# Side-chain swaps in a minibinder against a DUF4402 domain protein

The target is a DUF4402 domain-containing protein from Sphingomonadaceae: MRAMPAMAAIAVSLFPLPGQLALADTRKSAPIVEAATDISFGMVAATSSGGTITLTPSGVMRCSAGLQCLGGERTGLFYVTGPKDYMVGILLTPAQLTTARGDAMLAIPKASQSTMVLNPGKRKNQFSVGGTLTLSAAQPEGAYIGSYEVMVEYF

The starting design is a 63-residue minibinder: MSARVERDPDGSRIRIDFDRPKRLVLLDDDPEELLNDPEAMRRARERAAEYEREIEEAWRRRQ

Here is the predicted structure of the unmutated complex.
């Protein structure tokens, strides 16, 4: 191990034939997920009524009664890299959007698909993310931001 | 992009945390007034632009 050239290194003695070693490391090698764009719900005007704001994964923006969508929305976009024909699951977690003052609203993300069969192309394994925001009555105006978690795993 | 990689014992799963902002600019304006008064809409968009700068600054500080 310390004498790697003369002895099997950590990776070598437990290291089967090249294909077996790569398979073992590849079996532990999870899919690679890359984020290309941030999700934005854009700009919305509201009075005191509250409601919901929905951005579909396909890019359709909806404001419930009493709200007015004013544009600027954008879905999140992600790429997945992994072996051809493998299947992955996609899971997102709810998040809170907050202003600097601590005003908050719940954001429930939604992906364009919950599973994906991987292709060898660089951009052929993509999914988009939208979501739904729930506004309370008298939701304070401001800049709301939050973070979210994306999990992609082989079946 | 900020990501945390959590490896399964068998290596079949990674969870990647993205520290990417979900964001919204919320304006406390009457939607009907905005739709019917171009000056009200202009002022609202100026206010929204200020908020967009706020979001971008906040994100930059987290980098």
């Amino acid at each position: 191990m310390r004498a790697m050239p003369a002895m099997a290194a950590i990776a070598v003695s437990l290291f089967p034939l090249p294909g077996q070693l790569a398979l073992a490391d590849t079996r532990k090698s999870a899919p690679i997920v890359e984020a290309a764009t941030d999700i934005s719900f854009g700009m919305v005007a509201a009075t005191s009524s509250g409601g919901t704001i929905t951005l579909t994964p396909s890019g359709v923006m909806r404001c419930s009664a009493g709200l007015q969508c004013l544009g600027g929305e954008r879905t999140g976009l992600f790429y997945v890299t992994g072996p051809k024909d493998y299947m992955v699951g996609i899971l997102l977690t709810p998040a809170q959007l907050t202003t600097a003052r601590g005003d908050a609203m719940l954001a429930i993300p939604k992906a364009s698909q919950s599973t994906m069969v991987l292709n060898p192309g660089k951009r052929k394994n993509q999914f988009s993310v939208g979501g739904t925001l729930t506004l309370s009555a008298a939701q304070p105006e401001g800049a709301y931001i939050g973070s979210y978690e994306v999990m992609v795993e082989y079946f | 992009m900020s990501a945390r990689v959590e490896r399964d014992p068998d290596g079949s799963r990674i969870r990647i945390d993205f520290d990417r902002p979900k964001r919204l600019v919320l304006l406390d304006d009457d939607p009907e007034e905005l739709l019917n008064d171009p000056e009200a809409m202009r002022r609202a968009r100026e206010r929204a632009a200020e908020y967009e700068r706020e979001i971008e600054e906040a994100w930059r500080r987290r980098q």

The site consists mostly of β-strands. The binder's long second strand lies along them, making backbone hydrogen bonds to the target's Gly142–Tyr154 stretch on one side and its Phe41–Ala46 stretch on the other. The binder's first helix rests near target Gln68, and its second covers target Met43, Glu141, Ala143 and Ile145.

All structures and binding effects here are model predictions, and experiments might show something different. Each variant is made from, and compared with, the best design so far.

## L26Q

Where L26Q is made, predicted affinity falls sharply. Binder Leu26, on the long strand, nestles among target Val44, Leu135, Gln139 and Tyr144, while its backbone bonds to Gly142. With glutamine there, the binder cannot be placed reliably. A polar amide probably suits this largely nonpolar pocket poorly, so leucine stays.

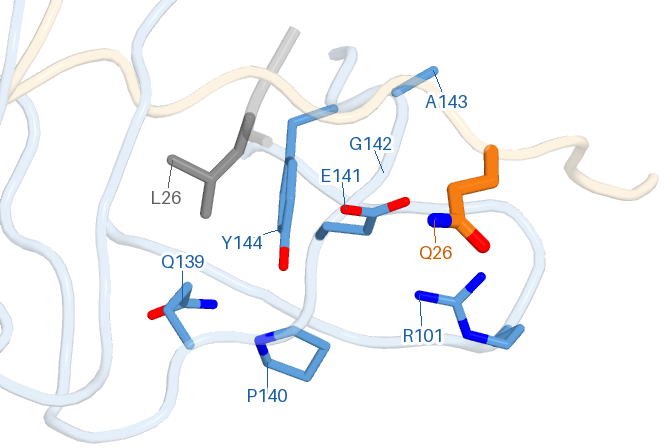
L26Q overlaid on the earlier pose, with the old side chain gray, the new one orange and target residues, including Gln139 and Tyr144, blue. These views use one predicted model apiece and draw its polar contacts as dashes; only those that persist from model to model count as bonds in the text.

## R20H/L26K

The next variant carries R20H/L26K and is predicted to bind far more loosely than the starting design. Binder Arg20 originally touches target Ala35 and forms a salt bridge with Asp38, a pairing that the shorter, mostly neutral histidine is unlikely to keep. Lysine, meanwhile, puts a charge where Leu26 was packed. No dependable pose emerges. Either swap could contribute, although both variants with a polar residue at 26 fare badly.

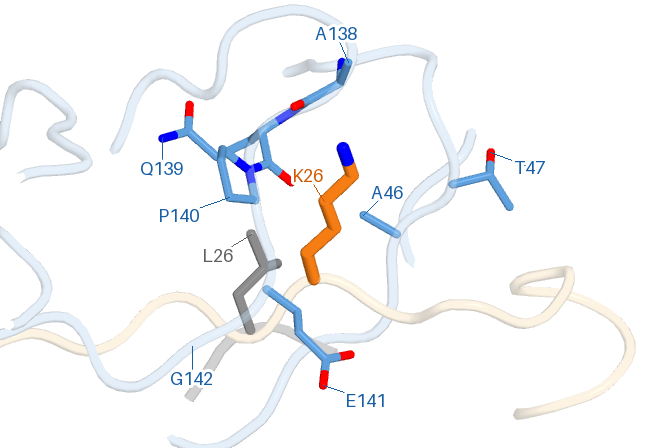
L26K overlaid on the earlier pose, near target Ala46, Gln139 and Glu141.

## S12M

As a result of S12M, predicted affinity is lost. Binder Ser12 sits in a loop and shares a backbone hydrogen bond with target Tyr154. Methionine lacks that bond in the model and only grazes target Pro31, Glu153 and Tyr154. The larger side chain seems to find no pocket to compensate, and the swap is dropped.

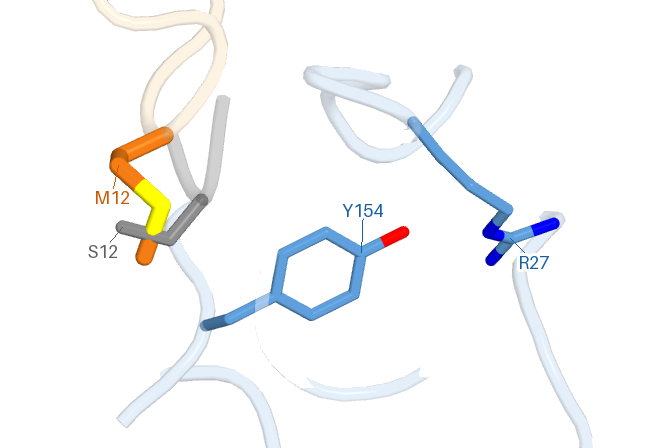
S12M beside target Arg27 and Tyr154.

## R47Y

With R47Y, modelled affinity slips. Binder Arg47 reaches from the second helix to form a salt bridge with target Glu141. Tyrosine cannot supply the positive charge, which may explain the loss, but the variant's placement is too uncertain to read new contacts. The starting design remains the best so far.

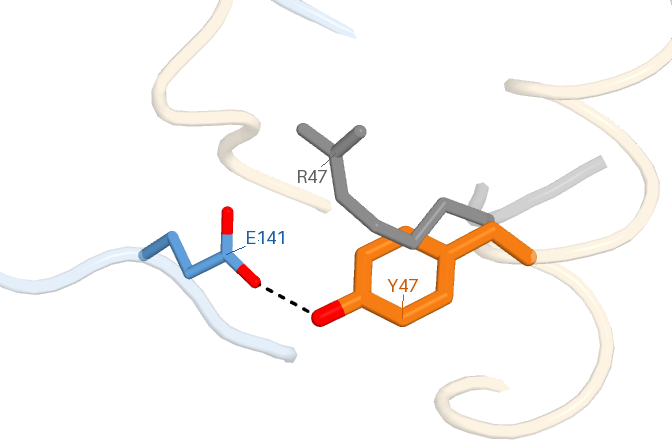
R47Y beside target Glu141.

## I55A

Here the swap is I55A, and the result is a tighter predicted binder. On the binder's second helix, alanine keeps isoleucine's contacts with target Ala143 and Ile145. In addition, binder Ala58 now meets target Ala100, and binder Trp59 meets target Ile145. The smaller side chain may let the helix settle closer. I55A is carried forward.

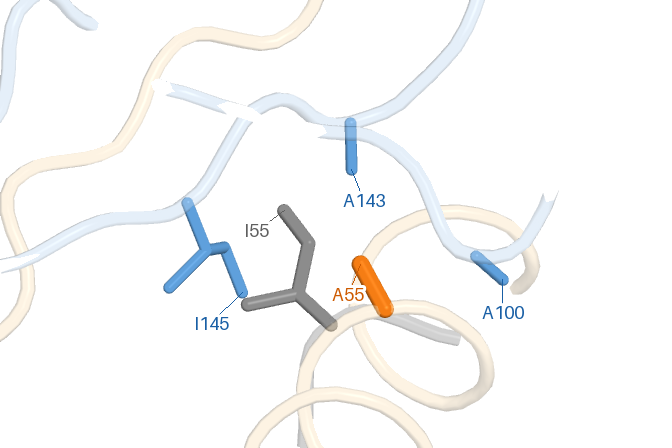
I55A near target Ala100, Ala143 and Ile145, with the old binder overlaid on the new pose.

## R7I/A55W

R7I/A55W costs a great deal of predicted affinity. Position 7, on the binder's first strand, only brushes target Ala30 with either residue. Binder Trp55 lies against target Thr99, Ala143 and Ile145 and hydrogen-bonds to the backbone of Thr98 and Ala143, but binder Pro21 loses its contact with Ile145. The bulky ring may disturb nearby packing despite its new contacts, though the two swaps cannot be separated. Neither is kept.

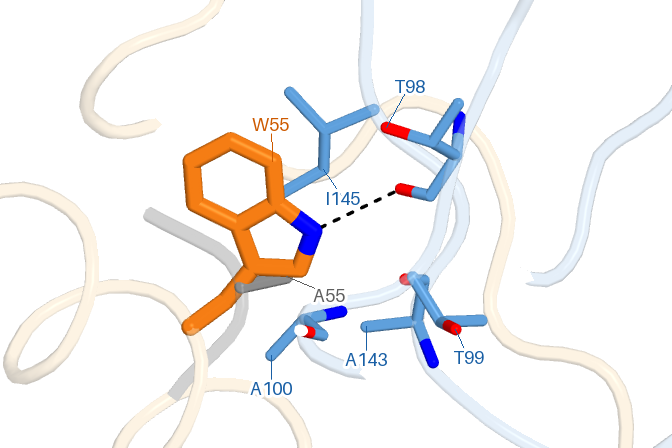
A55W among target Thr98, Thr99, Ala143 and Ile145.

## K22R

Where K22R is made, computed affinity is roughly preserved. On the long strand, binder Lys22 contacts target Ile39, Leu97 and Tyr148 and makes a backbone bond to Gly146. Arginine keeps the charge but only the Ile39 contact. The contacts do not explain why this costs so little. Lysine stays.

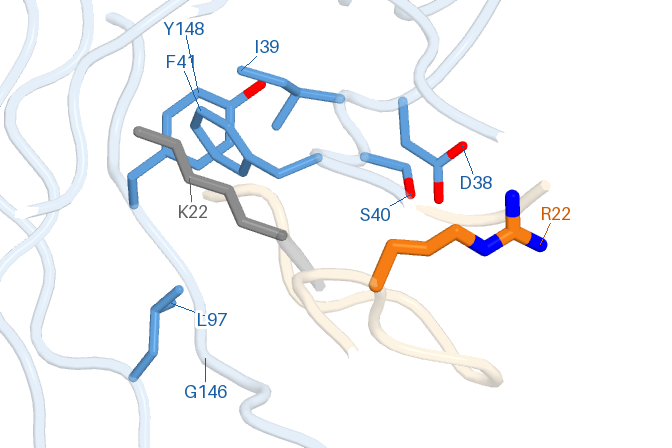
K22R near target Ile39, Leu97, Gly146 and Tyr148.

## S12R/D17R

The variant with S12R/D17R is expected to bind more tightly than the best design so far. On the long strand, binder Asp17 holds a negative charge close to target Glu149, whereas Arg17 rests against that glutamate. Binder position 12 merely skims target Glu153 and Tyr154 before and after. Relief of repulsion is a plausible explanation, but neither swap is tested alone. Both are carried forward.

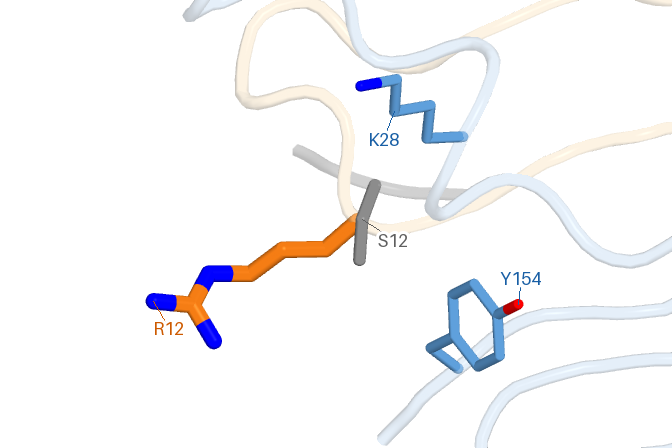
S12R beside target Lys28 and Tyr154.

## W59N

As a result of W59N, the binder loses predicted affinity. Its Trp59, on the second helix, covers target Ile145 and hydrogen-bonds to Ser147. Asparagine hardly reaches Ile145 and loses the bond. The large indole ring probably suits this spot by offering both a nonpolar face and a hydrogen-bond donor, and it is retained.

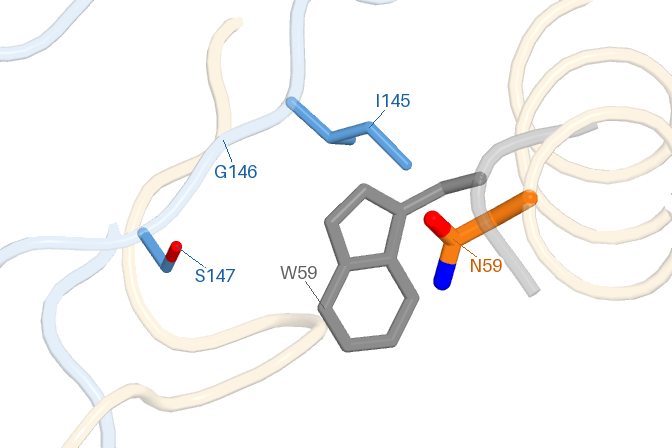
W59N over target Ile145, Gly146 and Ser147.

## I16F/F18L

With I16F/F18L, predicted affinity climbs. Binder Ile16 contacts target Val33, while Phe16 also reaches target Pro31 and Ile32. Binder Leu18 keeps Val33 but gives up phenylalanine's packing against target Phe78 and Val150. Elsewhere, binder Met1 leaves target Ala35, and binder Pro31 leaves target Thr47.

The backbone pairing changes too: position 16 switches from target Val150 to Val152, and position 18 takes over Val150. This part of the strand appears to slide by two residues, perhaps into a better fit. The swaps are carried forward together.

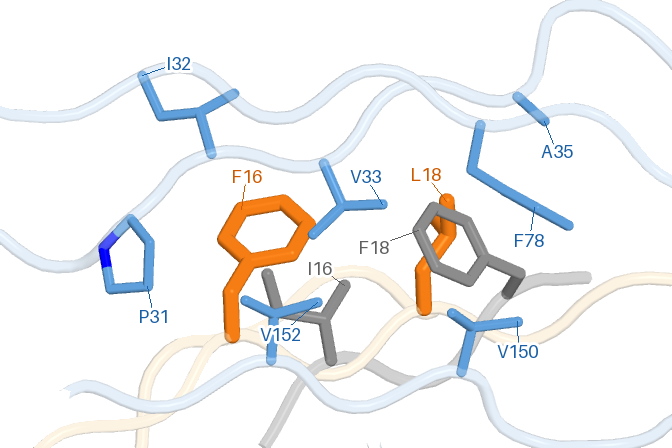
I16F/F18L among target Pro31, Ile32, Val33, Phe78, Val150 and Val152.

## R15Y/L35Y

This variant carries R15Y/L35Y and is a far looser binder in the prediction. On the long strand, binder Tyr15 touches target Met151 and Glu153 but loses arginine's salt bridge to Glu153. On the first helix, binder Leu35 leans on target Gln68, whereas Tyr35 finds no stable partner.

Binder Leu18 also trades target Val33 for Phe78, and target Ile145 gains binder Pro21 while losing Ala55. The lost charge pair and the lost helix contact could each matter. Both swaps are discarded.

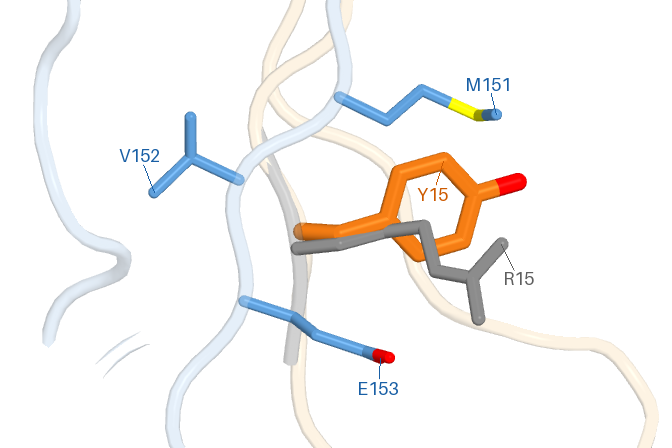
R15Y beside target Met151, Val152 and Glu153.

## R7L

R7L brings no clear gain or loss in predicted affinity. Binder Arg7 sits near the similarly charged target Arg27. Leucine removes that pairing but makes no lasting contact, and binder Ala55 loses touch with target Ile145. These effects may cancel, or each may be small. Arg7 stays.

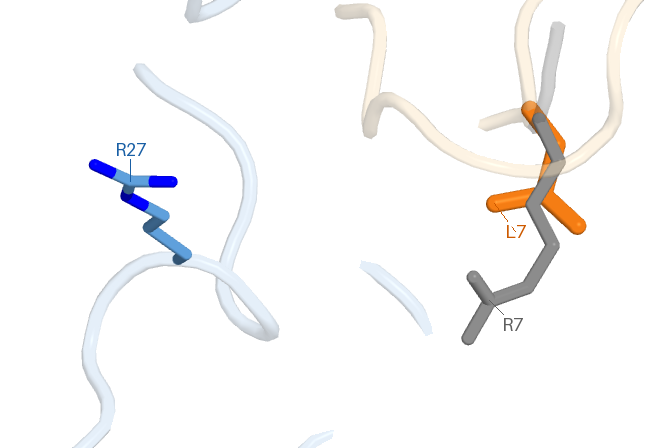
R7L beside target Arg27.

## F16Q

Where F16Q is made, modelled affinity holds about steady. Binder Gln16 keeps target Val33 but loses the ring's contacts with target Pro31 and Ile32, along with the backbone bond to Val152. Binder Leu18 picks up target Glu34. The contacts do not readily explain this tolerance, but an aromatic ring at 16 seems dispensable. With no improvement, Phe16 is retained.

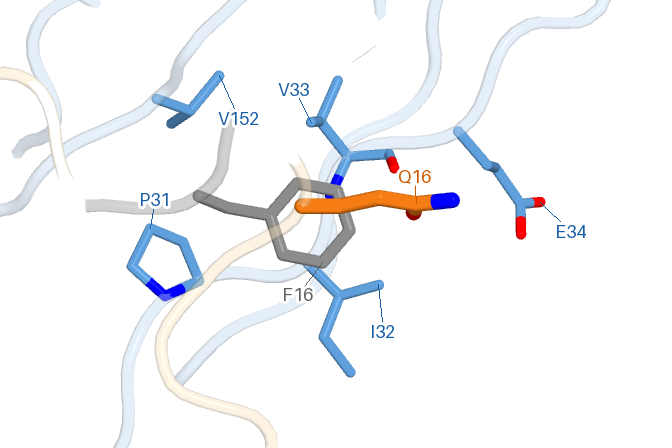
F16Q near target Pro31, Ile32, Val33 and Val152.

## D19T

The swap under test is D19T, and it gives a tighter predicted binder. Binder Asp19, on the long strand, lies near the negative target Glu149. Threonine makes only glancing contact with target Ser147, Tyr148 and Glu149, while binder Leu18 gains target Phe78 and binder Glu52 gains target Ala143. Removing the repulsion probably helps, as may threonine's preference for β-strands. D19T is carried forward.

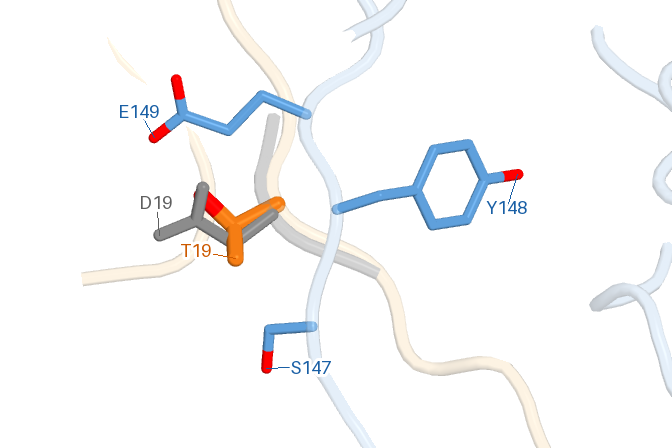
D19T beside target Ser147, Tyr148 and Glu149.

## P21A/L34V

As a result of P21A/L34V, computed affinity drops. Binder Pro21 sits against target Asp38, which alanine scarcely touches. On the binder's first helix, Val34 meets target Leu70 more fully than leucine does.

Elsewhere, binder Arg13 gains target Glu153, binder Ala48 replaces Leu27 against target Met43, binder Arg7 stops packing against target Arg27, and binder Asp29 moves clear of target Glu141. These mixed changes point to no single cause, and the pair is not kept.

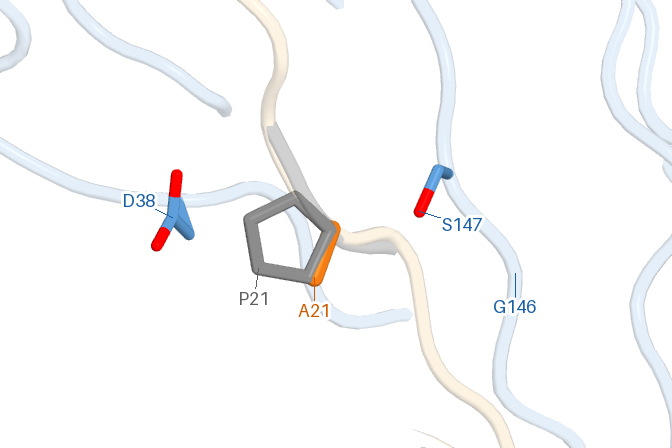
P21A near target Asp38, Gly146 and Ser147.

## R47E

With R47E, predicted affinity plunges. The salt bridge from binder Arg47 to target Glu141 becomes a pair of neighbouring negative charges, and binder Lys22 loses target Ala95. Together with R47Y, this suggests that removing the positive charge is costly and reversing it is more so. Arg47 stays.

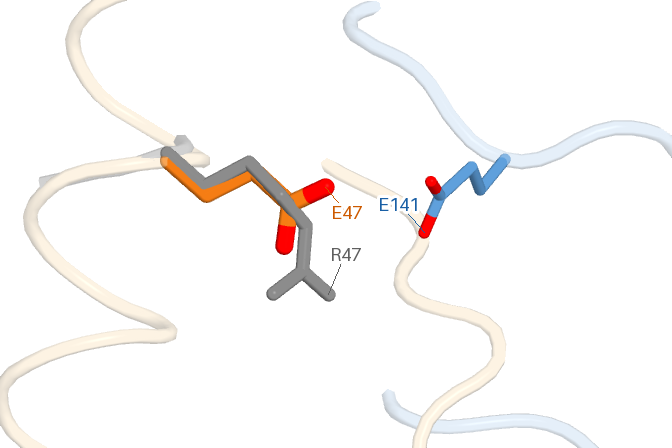
R47E beside target Glu141.

## The resulting design

The best design overall carries S12R/I16F/D17R/F18L/D19T/I55A. It is predicted to bind far better than the start, and its interface is modelled with confidence.

Its sequence is: MSARVERDPDGRRIRFRLTRPKRLVLLDDDPEELLNDPEAMRRARERAAEYEREAEEAWRRRQ

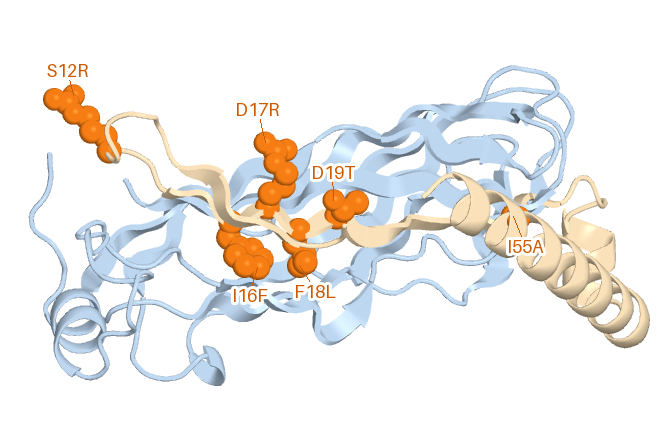
The whole final complex, with the target pale blue, the binder pale orange and the side chains that differ from the start as orange spheres.

## What this target wants from a binder

The predictions favor a long strand that pairs with the target's backbone and presents nonpolar side chains to its pockets. Binder Leu24 and Leu26 both pack extensively, although only Leu26 is tested. Phe16 and Leu18 help as a pair, and position 16 also tolerates glutamine.

Near the target's glutamates, the predictions favor positive or neutral binder residues: Arg47 opposite Glu141, and Arg17 and Thr19 near Glu149. Binder Arg15 and Arg20 add salt bridges to target Glu153 and Asp38. The evidence for positions 15, 17 and 20 comes only from paired swaps.

Over target Ala143 and Ile145, the favored binder helix combines a small Ala55 with a broad Trp59. The predictions argue against polar or charged residues at 26, acidic residues facing target Glu141 or Glu149, a small polar replacement for Trp59 and, less certainly, bulk at 55.